Side-chain edits in a minibinder against a frog thioredoxin domain

The starting design is a 93-residue minibinder that rests its third and fourth helices against the thioredoxin domain of Xenopus laevis DnaJ homolog subfamily C member 10. Every structure and binding outcome here is computed, and none is measured.

Target sequence: HVITLGPTNFPGKDRDTWLVDFFAPWCPPCRALLPELRIASKRLFGQIKFGTLDCTIHEGLCNMHNIRAYPTTVVFNHSNIHEYAGHNNAEEILEFIEDL

Starting binder: QNPSGGQMSEKQLKRLLKELKKLIKEWKKKVKNGEDDLEETKESLKALKNAYKVLKNPKLTSKEFLEAMSKLWMASSEELKEEIFNAVARALQ

The predicted pose of the binder on its target:
């Protein structure tokens, strides 16, 4: 339920709401976040799409979105962009999304 | 607070620098001993030295840290990538 993103499938071609995790593989908090994203993606299946973007591979996309720290989690809701600033746990991610 | 994975406290960065210095010594030994894939080992050593030089700058910004670590990762052998991950994990504890 968590999609590996790159230039060809990055959100913006459809009207779905996406949560995107911009990460670096050398970053231990990034690895801790992934199982929490999997939990959240299962609970929101059919409502929100979840993706990860490896900034060491797709540096240009991360620069375009002004990613300055890893991990950075952003929700793309049509024209609205919401950065998540909470902890690496599924419950806080779910609450963040519900409050949007 | 903020995304925490891209910025280290001064104490955490000192620990990372110590870890990277150990890796530099280890990779110098590998080059001297002529271990398998000498060119890959030399490239990894060069990447380690470059990252260390950038990261020890006392005016290091968060963006410079992330860029230096990303460049190191991309230039590192698979063996060194595992060591870098473990070094970062230890430094963040």
């Amino acid at each position: 339920h968590v999609i590996t993103l790159g230039p060809t499938n990055f959100p913006g071609k459809d009207r779905d709401t996406w949560l995107v995790d911009f990460f670096a593989p050398w970053c231990p908090p990034c690895r801790a976040l992934l199982p929490e994203l999997r939990i959240a993606s299962k609970r929101l299946f059919g409502q929100i799409k979840f993706g990860t973007l490896d900034c060491t591979i797709h540096e240009g996309l991360c620069n375009m979105h002004n990613i300055r720290a890893y991990p950075t989690t952003v929700v793309f809701n049509h024209s609205n962009i919401h950065e998540y600033a909470g902890h690496n746990n599924a419950e806080e991610i779910l609450e963040f999304i519900e409050d949007l | 607070q903020n995304p925490s994975g891209g910025q280290m406290s001064e104490k955490q960065l000192k620990r990372l620098l110590k870890e990277l210095k150990k890796l530099i010594k280890e990779w110098k030994k590998k080059v001297k001993n002529g271990e398998d894939d000498l060119e890959e080992t030399k490239e990894s050593l060069k990447a380690l030295k470059n990252a260390y030089k950038v990261l020890k700058n006392p005016k290091l910004t968060s963006k410079e840290f992330l860029e230096a670590m990303s460049k190191l990762w991309m230039a590192s052998s698979e063996e060194l990538k595992e060591e870098i991950f473990n070094a970062v994990a230890r430094a963040l504890q």

The interface centres on the target's W26, a loop tryptophan touched by binder residues F65, L66, M69, W73 and F85. Nearby, the target's P28 meets F85, V88, A89 and L92 of binder helix 4. Along helix 3, L66 also reaches the target's R68, A69 and Y70, while W73 and M74 touch its T56. Each round edits the best design so far, called the parent.

Round 1 is M74L/F85I, and the prediction places it far below the parent. In the parent, M74 touches the target's T56, and F85 spans its W26, P28 and R31. The variant has no reliable docked arrangement. Losing the broad aromatic ring may be the trouble, but this round cannot separate the edits.

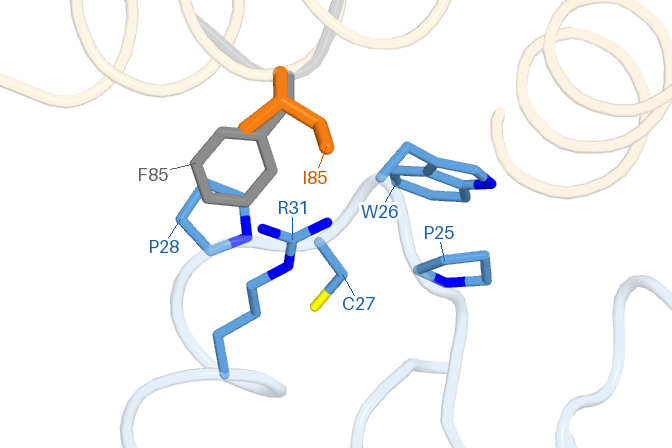
F85I laid onto the parent's pose near target W26, P28 and R31, with the old side chain gray, the new one orange and target residues blue. The close-ups each come from a single predicted structure, whose polar contacts are dashed; the text goes by what most predictions agree on, which may be fewer bonds.

Computed for M69W/W73M in round 2: much weaker binding. The parent's M69 lies against target W26, and its W73 covers target P25, W26 and T56. Swapping them preserves the composition of helix 3 but leaves the binder's placement uncertain, suggesting that it matters where the bulk sits.

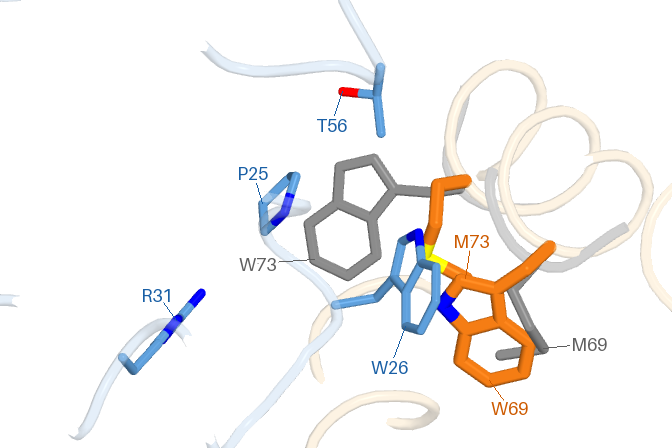
M69W and W73M overlaid on the parent's pose beside target P25, W26 and T56.

For round 3, consider L66F/M74L. Predicted affinity rises greatly, and this becomes the parent. F66 keeps the leucine's contacts with target W26, R68 and Y70, though not A69. L74 only grazes target T56, and W73 loses its contact there. A ring may suit the aromatic neighbours of position 66, but the contacts do not explain so large a gain, and neither edit is tested alone.

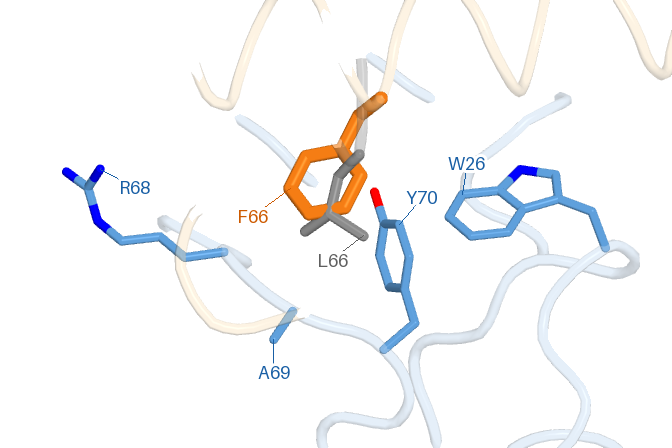
L66F among target W26, R68, A69 and Y70.

Once F85E is introduced in round 4, the design is predicted to be a far weaker binder. The ring that lay across target W26, P28 and R31 is gone, and no convincing pose remains. Glutamate could in principle pair with that arginine, but it probably cannot replace the nonpolar cover over the tryptophan and proline.

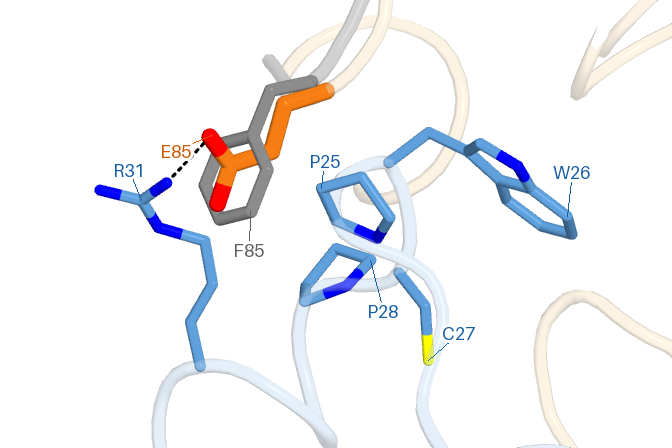
F85E beside target W26, P28 and R31.

Round 5 is W73M, and the computed call is far worse. The parent's W73 rests on target P25 and W26, whereas the methionine variant cannot be placed with confidence. A flexible chain seems a poor substitute for a flat ring here, and this edit alone could account for round 2.

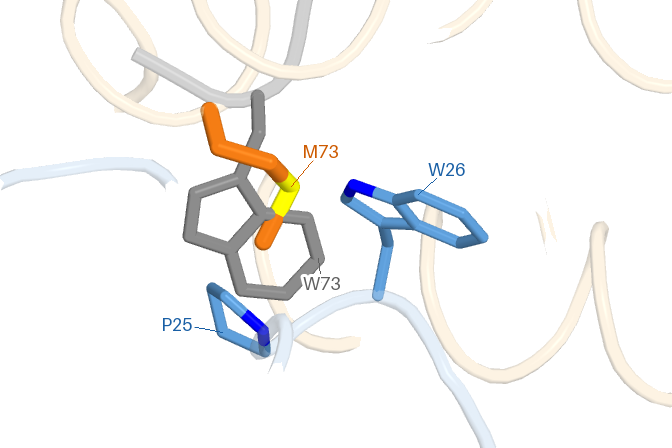
W73M next to target P25 and W26.

In round 6, modelling puts Q7Y/W73Y far below the parent. Q7, in a binder loop, touches target W26 and Y70 and hydrogen-bonds to the latter's backbone. Y7 gives up that bond and lies against target W26 and C27. Y73 retains the tryptophan's contacts, and binder S70 gains a hydrogen bond to target W26. Suspicion therefore leans toward the loop edit, without proof.

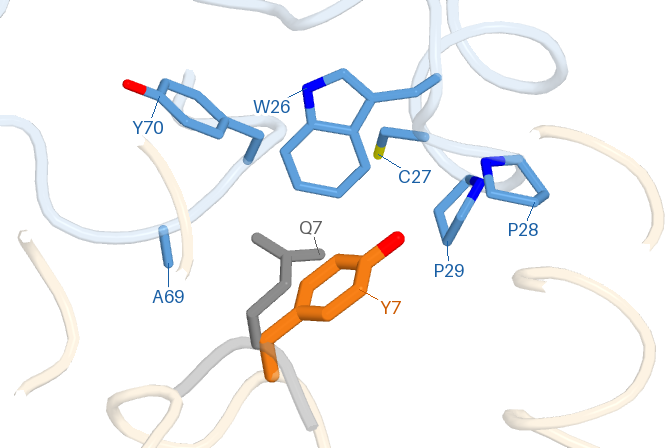
Q7Y with target W26, C27 and Y70.

Computed for I84Y in round 7: much weaker binding. I84, on helix 4, only brushes target W26, while the tyrosine makes fuller contact. The contacts alone do not explain the loss, though the larger ring may disturb the packing around that tryptophan.

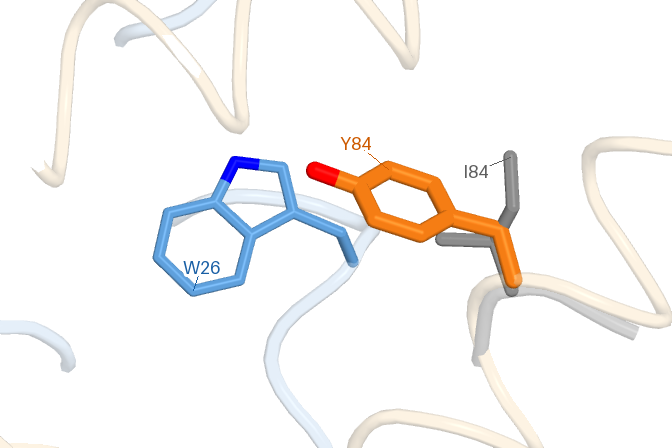
I84Y beside target W26.

Consider G6Q/I84E in round 8. Expected affinity drops sharply. In the binder loop, G6 hardly reaches target A69, whereas Q6 contacts both it and target Y70. E84 has no lasting contact with the target. The binder shifts, its S70 gaining a hydrogen bond to target W26 and its L92 leaving target P29. Either lost glycine flexibility or a charge beside the nonpolar patch could be responsible.

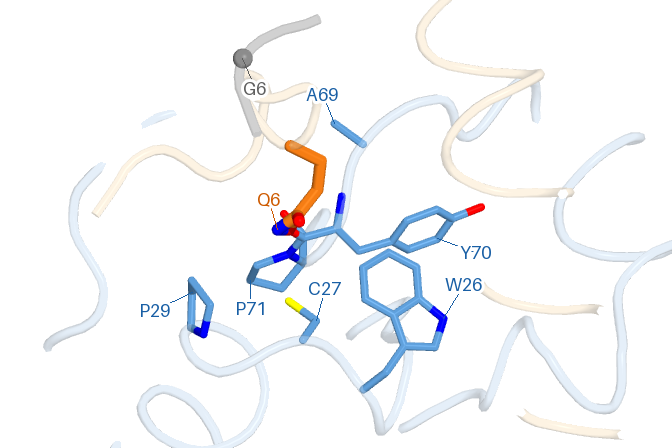
G6Q near target A69 and Y70, with the parent laid onto the variant's pose.

With E67F/F85L introduced in round 9, the modelled binder becomes far weaker. Replacing E67 removes a negative charge near the target's E59, which might be expected to help. However, F85 also loses its ring over target W26, P28 and R31, and the docking becomes unreliable. Together with rounds 1 and 4, this suggests that position 85 needs more than hydrophobicity.

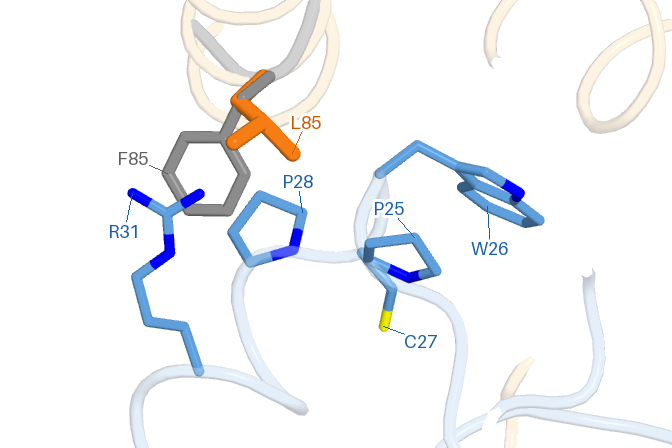
F85L superimposed on the parent's pose near target W26, P28 and R31.

Round 10 is F65A/V88K, and the predicted call is far worse. In the parent, F65 meets target W26 and V88 meets target P28. The variant yields no trustworthy pose. Alanine strips away nonpolar surface and lysine brings a charge up to the proline, so either could do the damage.

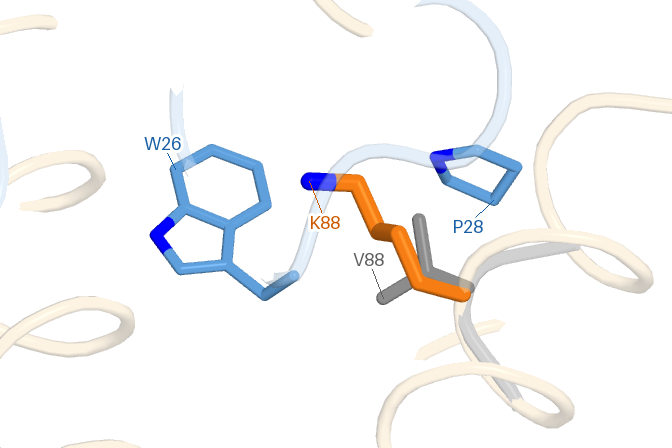
V88K laid onto the parent's pose by target W26 and P28.

Round 11 tries Q7F, which the prediction places below the parent. Like tyrosine earlier, F7 settles against target W26 and C27 and abandons target Y70. Its side chain cannot make glutamine's hydrogen bond to that backbone, and the ring's new contact apparently does not compensate.

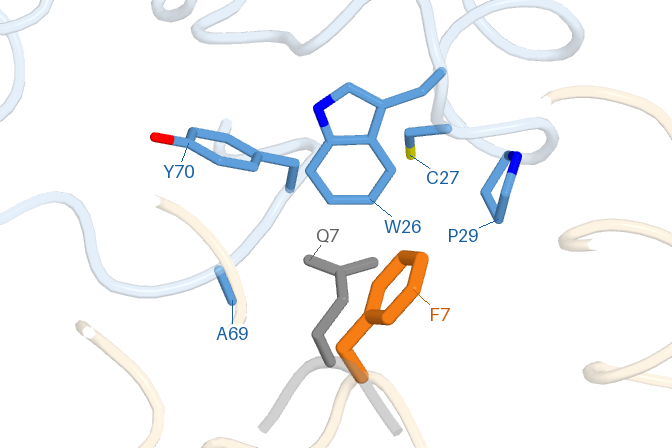
Q7F near target W26, C27 and Y70.

Computed for S70N in round 12: tighter binding, so the edit is carried forward. On helix 3, S70 simply touches target T56. N70 keeps that contact and hydrogen-bonds to target W26 and Y70, probably because its amide reaches farther and can both donate and accept. Elsewhere, binder W73 regains target T56 and V88 reaches target W26, while F65 and L92 lose contact with target W26 and P29, respectively.

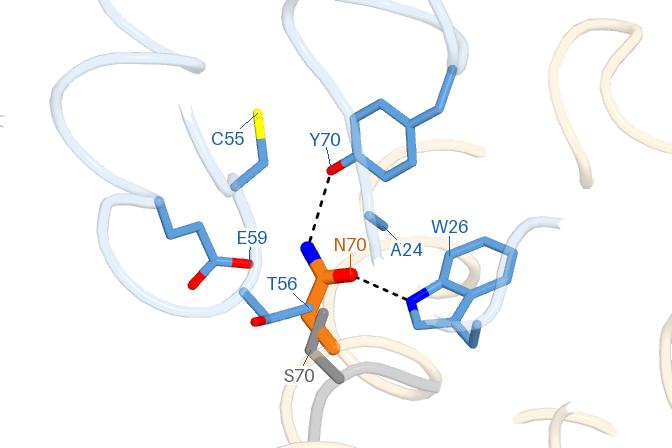
S70N among target W26, T56, E59 and Y70.

For round 13, consider F66Y/M69V. Predicted affinity is lower than the new parent's. Y66 touches target W26, R68, A69 and Y70, just as F66 now does, and V69 meets target W26 as methionine did. The unchanged contacts offer no explanation, though the added hydroxyl or the shorter, branched valine may fit less well.

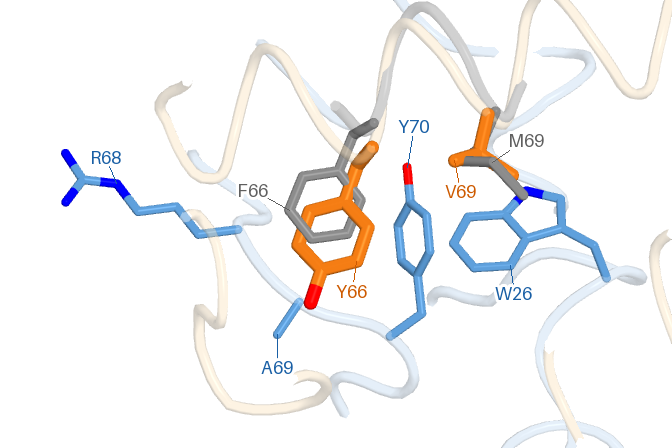
F66Y and M69V with target W26, R68, A69 and Y70.

Once F66L/L74R is introduced in round 14, the design is a tighter binder by prediction and becomes the parent. L74 scarcely reached target T56, but R74 lies against it, hydrogen-bonds to its backbone and forms a salt bridge with target E59. L66, the starting residue again, keeps target W26, R68 and Y70 and drops A69. Binder N70 adds a hydrogen bond to target E59, and F65 and L92 recover their lost contacts. Arginine is the likelier source of the gain, although it is not tested alone.

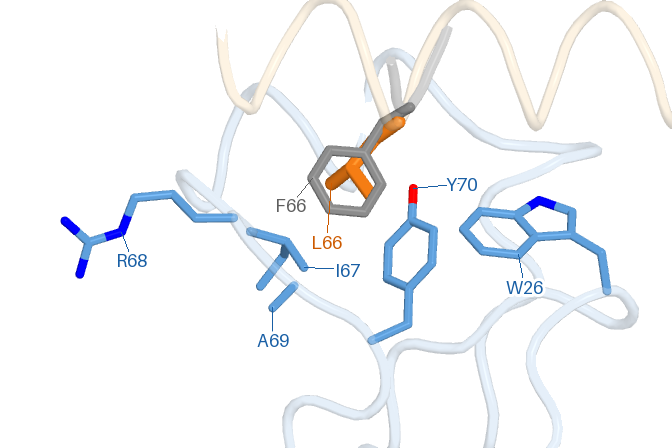
F66L beside target W26, R68, A69 and Y70.

Round 15 is V54I/W73Y, and the computed call is little difference, so the parent stays. Position 54, on binder helix 2, makes no consistent target contact with either residue. Y73 covers target P25, W26 and T56 as tryptophan did, and binder F85 picks up target C27. Another aromatic thus seems acceptable at 73, which points further toward Q7Y in round 6, although the parents differ.

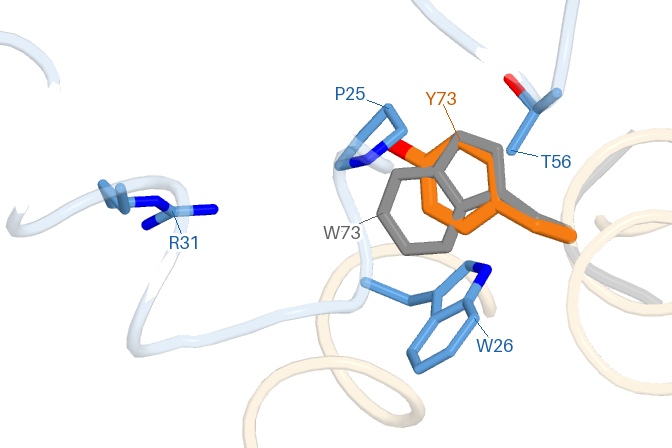
W73Y against target P25, W26 and T56.

In round 16, modelling places Q7A/E67R about level with the parent, which is retained. A7 loses glutamine's contacts with target W26, A69 and Y70, including the backbone hydrogen bond. R67 removes the like-charge pairing with target E59 but only skims it. Binder K63 gains a hydrogen bond to target N66 and contact with target R68, while V88 leaves target W26. Gains and losses may cancel, or glutamine may be dispensable provided no bulky ring replaces it.

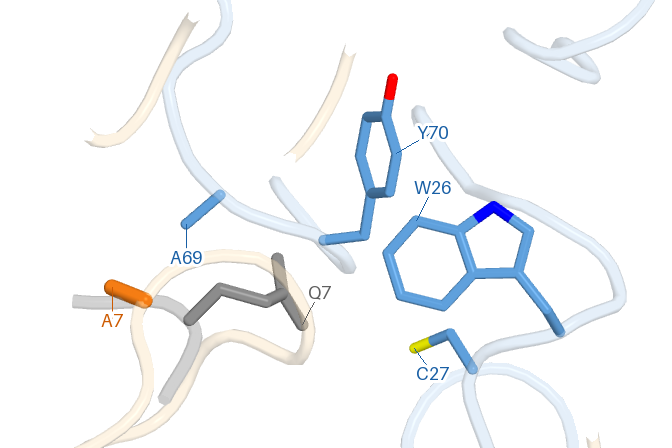
Q7A near target W26, A69 and Y70.

Computed for N70F in round 17: much weaker binding. The parent's N70 touches target T56 and hydrogen-bonds to target W26, E59 and Y70 and the backbone of C55. Phenylalanine can make none of those bonds and is probably too large for the site, and no dependable pose emerges.

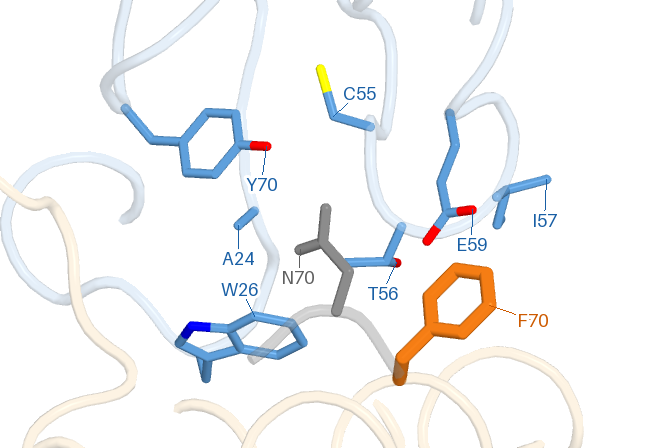
N70F among target W26, C55, T56, E59 and Y70.

The best design overall comes from round 14 and is predicted to bind far better than the start. Its net edits are only S70N/M74R, since position 66 returns to leucine.

Final binder: QNPSGGQMSEKQLKRLLKELKKLIKEWKKKVKNGEDDLEETKESLKALKNAYKVLKNPKLTSKEFLEAMNKLWRASSEELKEEIFNAVARALQ

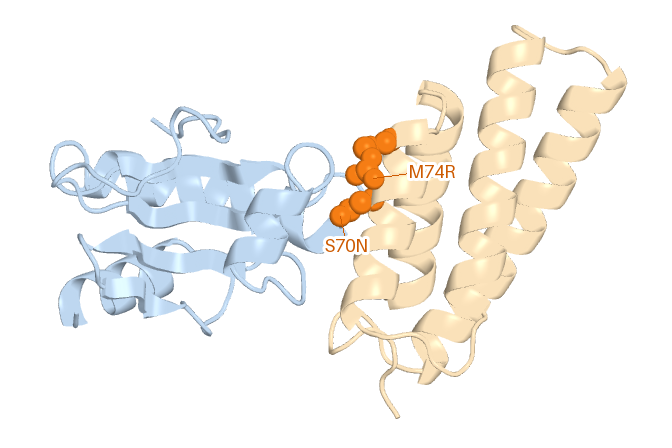
The final complex, with the target pale blue, the binder pale orange and side chains that differ from the start as orange spheres.

The predictions favor a nonpolar cradle around the target's W26 and neighbouring prolines. On the binder, that means phenylalanine at 85 and an aromatic at 73, either tryptophan or apparently tyrosine, supported by F65, M69, V88, A89 and L92. Position 66 appears to accept leucine or phenylalanine. Beside this cradle, they favor well-placed polar groups: asparagine at 70 to hydrogen-bond with target W26, E59 and Y70, and probably arginine at 74 to engage target T56 and E59. Glutamine at 7 reaches the target's backbone, though alanine is tolerated alongside E67R.

They disfavor glutamate at binder position 85, methionine at 73, and aromatic rings at 7, 70 or 84. Aliphatic replacements at 85, alanine at 65 and charges at 84 or 88 also look risky, but that evidence comes only from paired edits.